# Nanobody design against ClpS

The target is the bacterial ATP-dependent Clp protease adapter protein ClpS: MFTVMMHNDDYTTMEFVVEALITVFHKSPTEANRIMLHIHFKGSGMCGIYPYEVAETKVSKVREMSRKEGFPLRCSLEHA

The starting nanobody, numbered sequentially along its chain, was: EVQLVESGGGLVQPGGSLRLSCTTSTSLSSALYVGWYRQAPGKQRELVASIIFDRGTKYADSMKGRFTISRDNARNTVFLEMNNLTTEDTAVYYCNAVYDNDDYDLDEYWGQGTQVTVSS

Folding the sequences together gives this model.
């Protein structure tokens, strides 16, 4: 199982982070907002824990969405 | 432990106005985030407006121009002024506050909610 981490940066909007958490990681709006605040104030936040294949697919999707919007949002995988 | 208590909800006609209040049991000035959410029957809880310590106020797109969030740190109170209300604004409104804690995490608190009903 792998933890997907999302990392803060100075360019990605809070609204985009919340949208990604809802659409890719299936968070409720309130959970997405809480994770977004953790990313903003603590530097990173946990998006979820998945088998490697699922985690990699979700990271790739976030990367695709970020590229479309021109944001440098970074996700990483960590062994859980 | 922080307690949040909402008040000011009620029945109002379309086009009317209400002011919601949320009083915190601890210092509001130390909150990293305060916000108002709402939940209509059969829907997910959604953000209405927020104040973020280092970013200022934010509003959901559908509430821009009609709703105003503000805070009075001396009274430990967050307000939501709601104008030009429609039946689509009928919901339970919740106050939310987020604080830093010593364990490199965030503490999140919710009020019990106050009902707003917009009806002809």
């Amino acid at each position: 199982m792998f933890t997907v981490m999302m990392h803060n940066d100075d360019y990605t909007t809070m609204e985009f982070v919340v949208e990604a958490l809802i659409t890719v990681f299936h968070k409720s709006p309130t959970e997405a907002n809480r994770i977004m605040l953790h990313i903003h104030f603590k530097g990173s936040g946990m998006c979820g824990i998945y088998p490697y294949e699922v985690a990699e697919t979700k990271v790739s999707k976030v990367r695709e969405m970020s590229r479309k919007e021109g944001f440098p949002l970074r996700c990483s995988l960590e062994h859980a | 432990e922080v307690q949040l208590v909402e008040s000011g909800g009620g029945l109002v006609q379309p086009g009317g106005s209400l002011r919601l209040s949320c009083t915190t049991s601890t210092s509001l000035s130390s909150a990293l985030y305060v916000g108002w959410y709402r939940q209509a029957p059969g829907k997910q809880r959604e953000l209405v407006a927020s104040i973020i310590f280092d970013r200022g106020t934010k509003y959901a797109d559908s509430m821009k121009g009609r709703f105003t969030i503000s805070r009075d740190n001396a009274r430990n109170t967050v307000f939501l002024e709601m104008n030009n209300l429609t039946t689509e604004d009928t919901a339970v409104y919740y106050c939310n506050a987020v604080y830093d804690n010593d364990d490199y995490d965030l503490d999140e608190y919710w009020g019990q909610g106050t009902q707003v009903t917009v009806s002809s």

All structures and binding effects described here were inferred by computation, not observed.

## 1. Tyr33 to His

Binder Tyr33, in CDR1, hydrogen-bonded to target Asn33 and rested against target Leu37. The His mutant was predicted to bind far less avidly than the parent sequence, the best design so far. No reliable pose emerged. A smaller, more polar ring may have suited the leucine poorly.

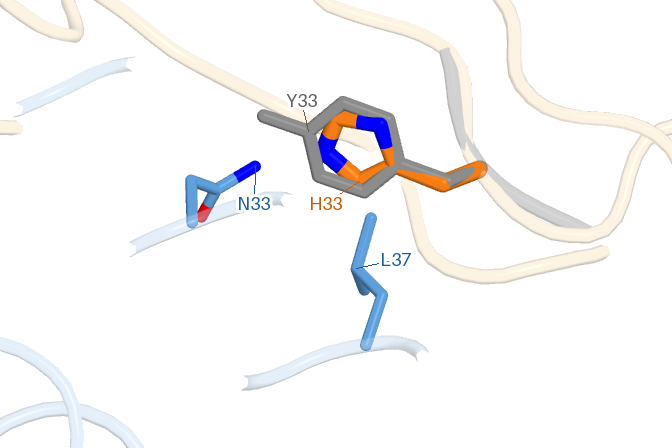
Tyr33 to His on the parent's pose near target Asn33 and Leu37, with the old side chain gray, the new one orange and target residues blue. Throughout, dashed lines are the polar contacts of just the one model drawn; the text goes by what most predictions agree on, which may be fewer bonds.

## 2. Tyr33 to Phe

The same binder tyrosine, beside target Asn33 and Leu37, became Phe. The predicted effect was favorable, and this candidate became the parent sequence. Phe33 lay against both residues without the hydrogen bond, suggesting that a nonpolar ring mattered more than the hydroxyl. Binder Asp54 and Asn101 gained contacts with target Phe41 and Lys42, respectively, while binder Arg55 left target His40.

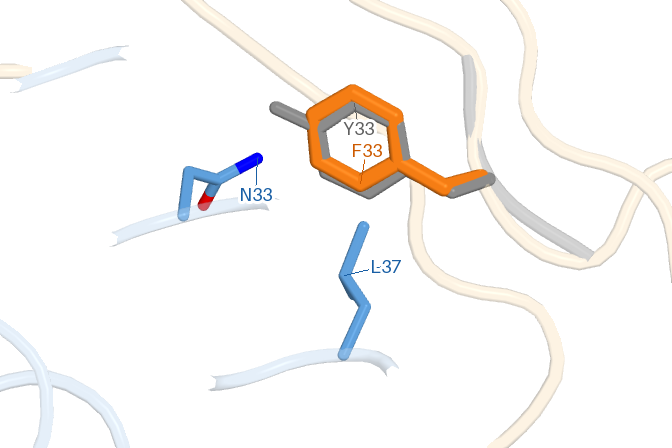
Tyr33 to Phe, with target Asn33 and Leu37.

## 3. Leu32 to Phe and Leu106 to Val

Binder Leu32 (CDR1) touched target Phe41, while binder Leu106 (CDR3) lay across target Leu37, His38 and Lys42. With both mutations, predicted affinity fell steeply. The nanobody could not be placed confidently, and this candidate alone could not show which change was responsible.

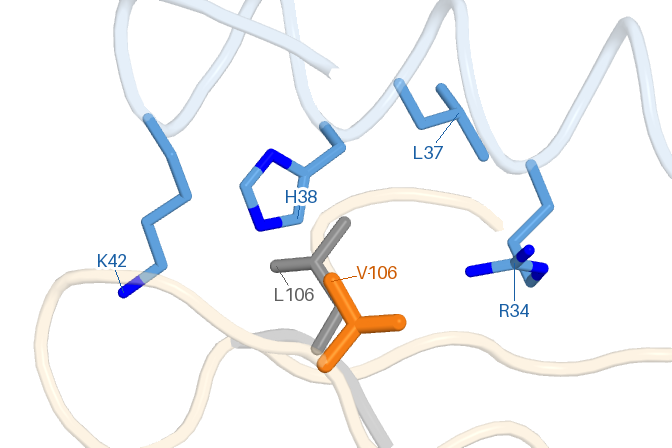
Leu106 to Val on the parent's pose, with target Arg34, Leu37, His38 and Lys42.

## 4. Phe53 to Ile

Binder Phe53, in CDR2, leaned on target Phe41. Calculations indicated that Ile favored complex formation, and the mutation was carried forward. Ile53 kept that contact, while binder Asn101 lost its backbone hydrogen bond to target Lys42. The contacts did not explain the gain, though a compact hydrophobe may have fitted more comfortably.

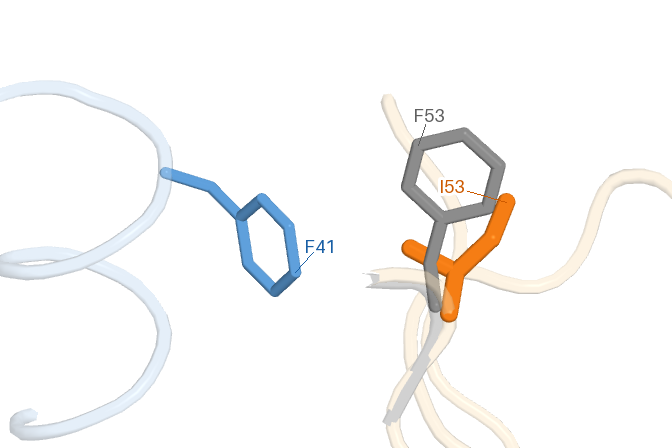
Phe53 to Ile, with target Phe41.

## 5. Ile52 to Tyr

Binder Ile52, in CDR2, touched target Met14 and Phe41. When Tyr was introduced, the modelled complex was much weaker. Tyr52 retained Met14 but traded Phe41 for target Leu37, so the long ring probably fitted this hydrophobic patch badly.

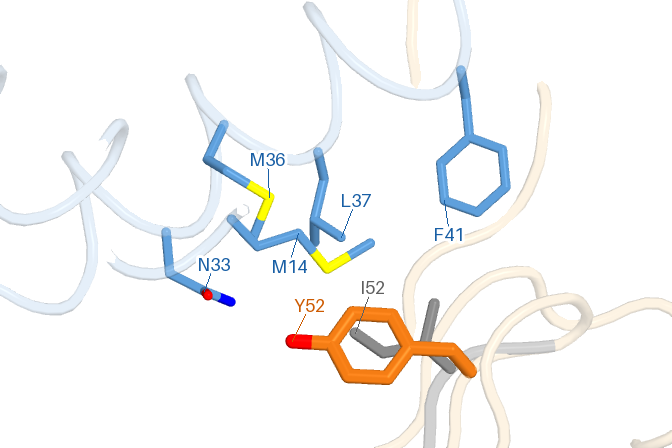
Ile52 to Tyr, with target Met14, Leu37, Phe41 and nearby residues.

## 6. Leu32 to Tyr

Binder Leu32 sat against target Phe41. The Tyr variant showed essentially unchanged predicted binding, and Leu stayed. Tyr32 also touched Phe41, apparently replacing the leucine's contact without adding anything useful.

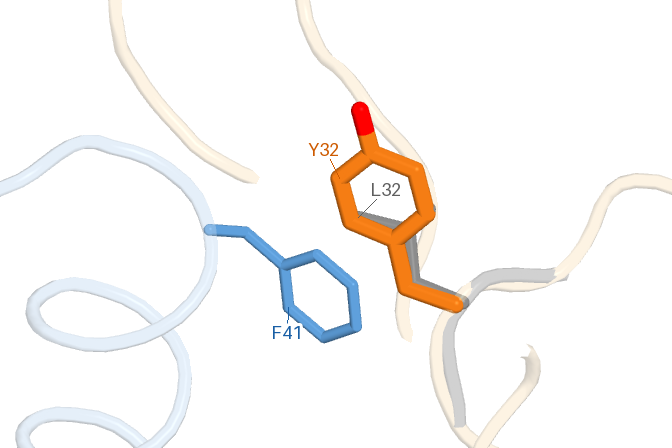
Leu32 to Tyr, with target Phe41.

## 7. Asp54 to Asn

Binder Asp54, in CDR2, hydrogen-bonded to target His40 and nestled against it and Phe41. The Asn mutant was expected to bind less avidly than the parent sequence. Asn54 made no lasting contact, although binder Arg55 picked up a hydrogen bond to His40. Since Asp and Asn are similar in shape, the carboxylate was probably the better partner for the histidine.

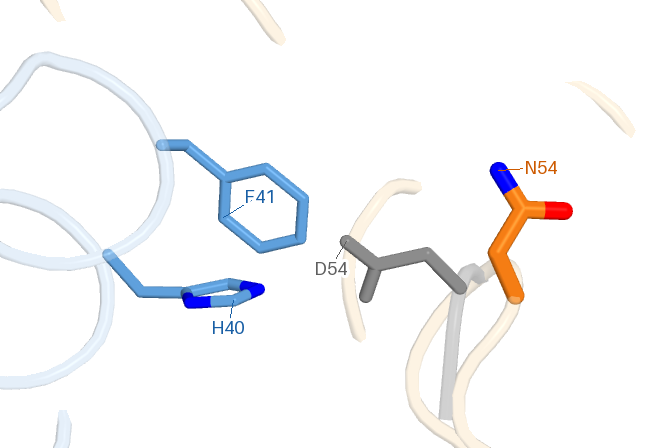
Asp54 to Asn, with target His40 and Phe41.

## 8. Lys58 to His

Binder Lys58, in CDR2, formed a salt bridge with target Glu15. The computed effect of His was about neutral, and Lys was retained. His58 only grazed Glu15, while binder Arg55 regained contact with target His40. The salt bridge was either worth little or offset by that contact.

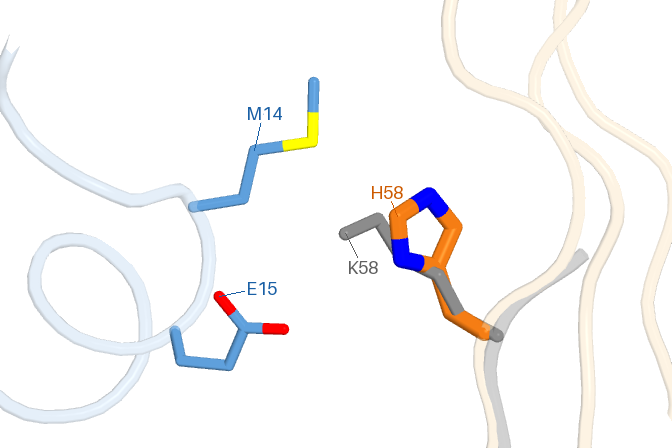
Lys58 to His, with target Met14 and Glu15.

## 9. Tyr104 to Ile

Binder Tyr104, in CDR3, lay against target His38 and Lys42 and hydrogen-bonded to target Ser44 and, through the backbone, to His38. With Ile, predicted affinity held roughly steady, and Tyr stayed. Only the backbone bond survived, suggesting that the ring's contacts were dispensable.

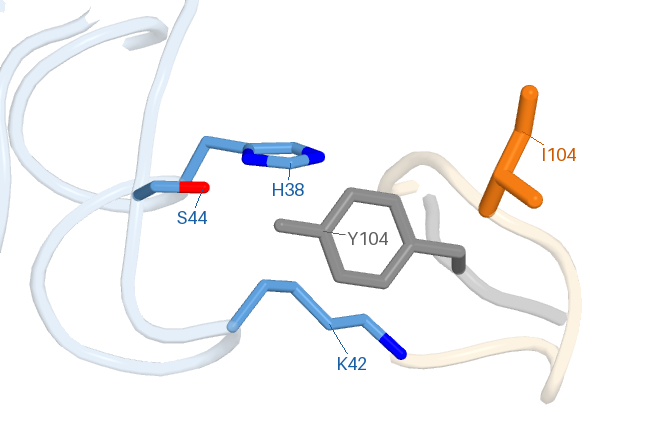
Tyr104 to Ile, with target His38, Lys42 and Ser44.

## 10. Arg55 to Phe and Leu106 to Thr

Binder Arg55 (CDR2) touched target Met14, and binder Leu106 covered target Leu37, His38 and Lys42. Calculations indicated that the two mutations strongly disfavored complex formation. No dependable pose was found. As in candidate 3, a shorter, beta-branched residue at 106 may have left that surface uncovered, but neither candidate isolated this change.

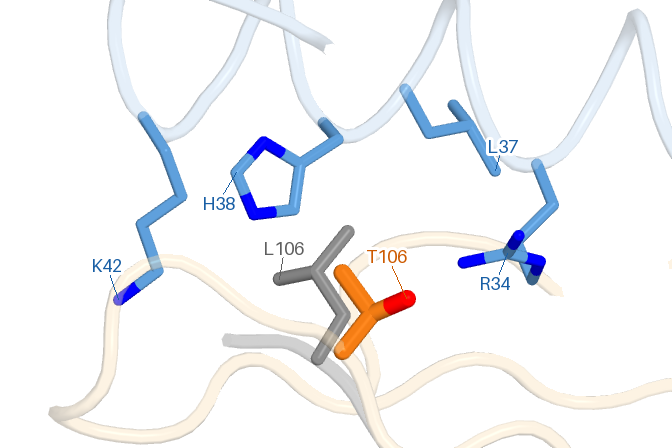
Leu106 to Thr on the parent's pose, with target Arg34, Leu37, His38 and Lys42.

## 11. Arg55 to Ser and Tyr104 to Gly

Binder Arg55 rested on target Met14, while binder Tyr104 reached target His38, Lys42 and Ser44. When both mutations were introduced, the predicted complex was much weaker. Its pose was uncertain. Glycine may have loosened CDR3 in a way that Ile had not, although Ser55 could also have contributed.

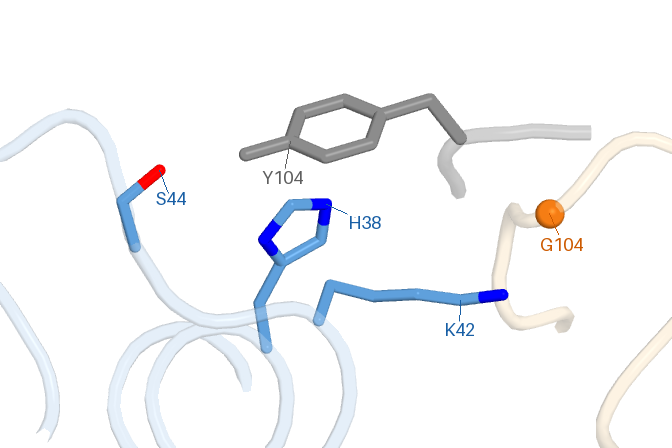
Tyr104 to Gly on the parent's pose, with target His38, Lys42 and Ser44.

## 12. Asp54 to Leu and Lys58 to His

Binder Asp54 engaged target His40 and Phe41, and binder Lys58 paired with target Glu15. The double variant showed far poorer predicted binding. Neither new residue maintained contact with the target. Because His58 alone had been tolerated, Leu54 was the likelier cause.

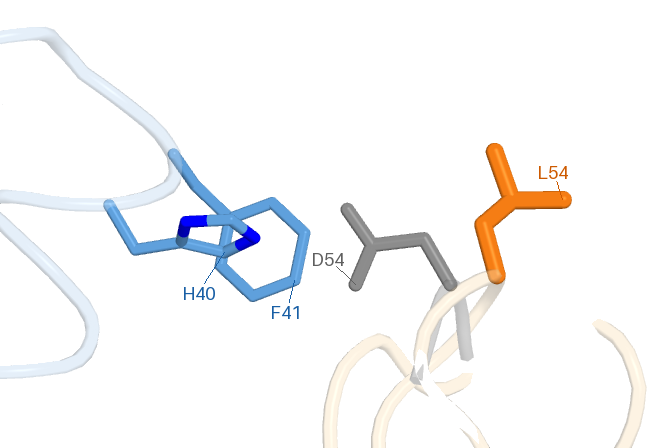
Asp54 to Leu, with target His40 and Phe41.

## 13. Arg55 to Ala

Binder Arg55 lay against target Met14. The Ala mutant was expected to bind about as avidly as the parent sequence, which was kept. Ala55 still touched Met14, and binder Asn101 recovered its backbone hydrogen bond to target Lys42. The arginine's length and charge therefore seemed unnecessary.

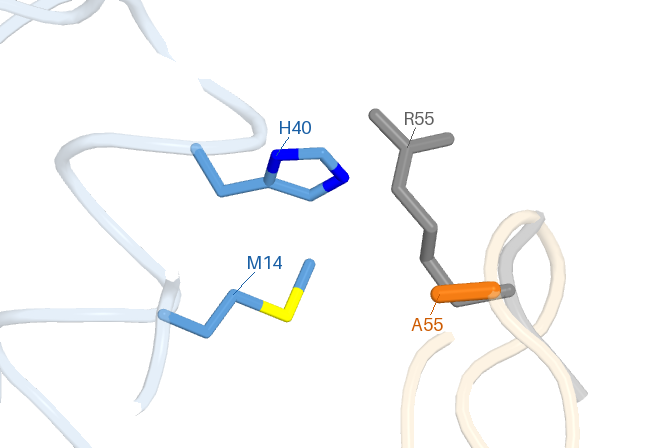
Arg55 to Ala, with target Met14 and His40.

## 14. Val98 to Ile and Asp100 to Ser

In the binder's CDR3, Val98 touched target Leu37 and Asp100 formed a salt bridge with target Lys42. The predicted effect of the pair was favorable, and both mutations entered the parent sequence. Ile98 only brushed target Asn33 and Leu37, while Ser100 hydrogen-bonded to Lys42. Binder Asp105 gained a hydrogen bond to target His38, and binder Leu106 lost contact with Lys42. The loop may have settled into a better arrangement, but neither mutation could be credited separately.

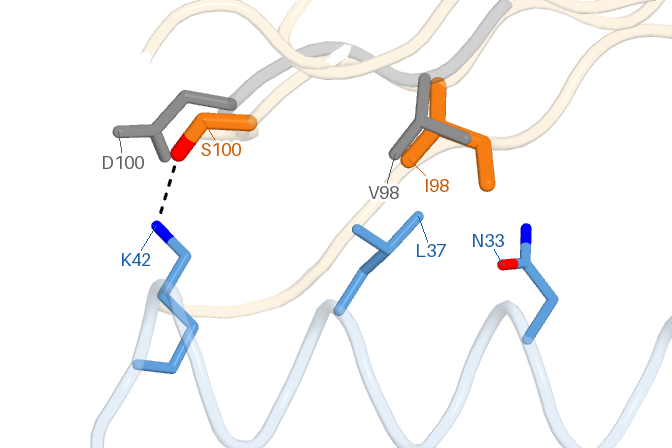
Val98 to Ile and Asp100 to Ser, with target Asn33, Leu37 and Lys42.

## 15. Asp54 to Leu

Binder Asp54 still hydrogen-bonded to target His40 and touched Phe41. With Leu as the sole mutation, computed affinity fell sharply. No convincing pose remained. Together with the Asn result, this suggested a need for the carboxylate, whose hydrogen bonding leucine cannot supply.

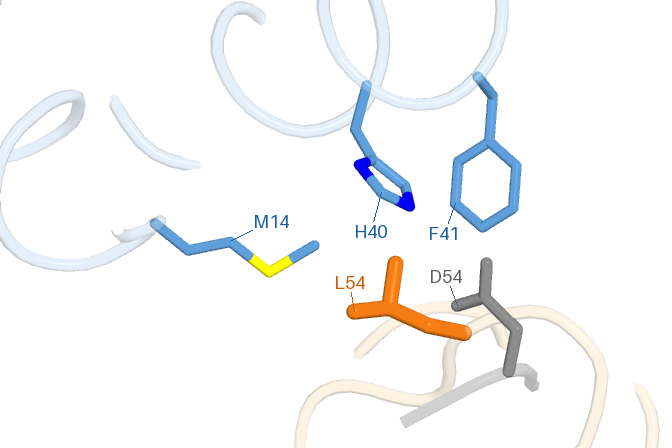
Asp54 to Leu, with target Met14, His40 and Phe41.

## 16. Leu32 to Phe

Binder Leu32 remained against target Phe41. Calculations indicated that Phe strongly disfavored complex formation. Yet Phe32 still touched Phe41, and binder Tyr104 and Glu108 gained polar contacts with target His38 and Arg34, respectively. The contacts did not explain the loss, nor did bulk, since Tyr had been tolerated in an earlier parent. This mutation may also have accounted for candidate 3.

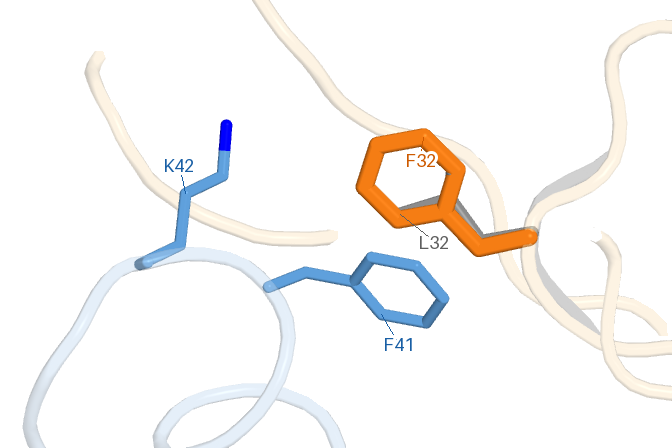
Leu32 to Phe, with target Phe41 and Lys42.

## The resulting design

Candidate 14 was the best overall, combining Tyr33 to Phe, Phe53 to Ile, Val98 to Ile and Asp100 to Ser. It was predicted to bind far better than the starting nanobody, with a moderately confident interface.

Its sequence was: EVQLVESGGGLVQPGGSLRLSCTTSTSLSSALFVGWYRQAPGKQRELVASIIIDRGTKYADSMKGRFTISRDNARNTVFLEMNNLTTEDTAVYYCNAIYSNDDYDLDEYWGQGTQVTVSS

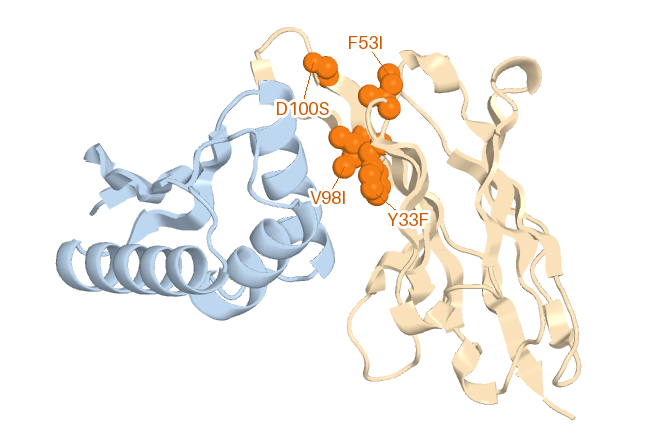
The final complex, with the target pale blue, the binder pale orange and side chains that differ from the start as orange spheres.

## What ClpS wants from a binder

The predictions favored nonpolar side chains on the target's helical surface: binder Phe33 against Asn33 and Leu37, Ile52 against Met14 and Phe41, and Leu32 and Ile53 around Phe41. The clearest polar preference was binder Asp54 facing target His40.

In the binder's CDR3, the predictions favored Ile98 and Ser100 as a pair, with Leu106 over target Leu37 and His38, and Asp105 bonded to target Arg34 and His38. Binder framework residues Tyr37, Gln44, Arg45 and Trp110 met the target around Pro29, Thr30 and Asn33. These four, like Asp105, were never varied.

Binder positions 55, 58 and 104 each tolerated a substitution. The models argued against Phe32, His33, Tyr52, and Asn or Leu at 54. Val or Thr at 106, Phe or Ser at 55, and Gly104 also warranted caution, although they were predicted to weaken binding only in double mutants.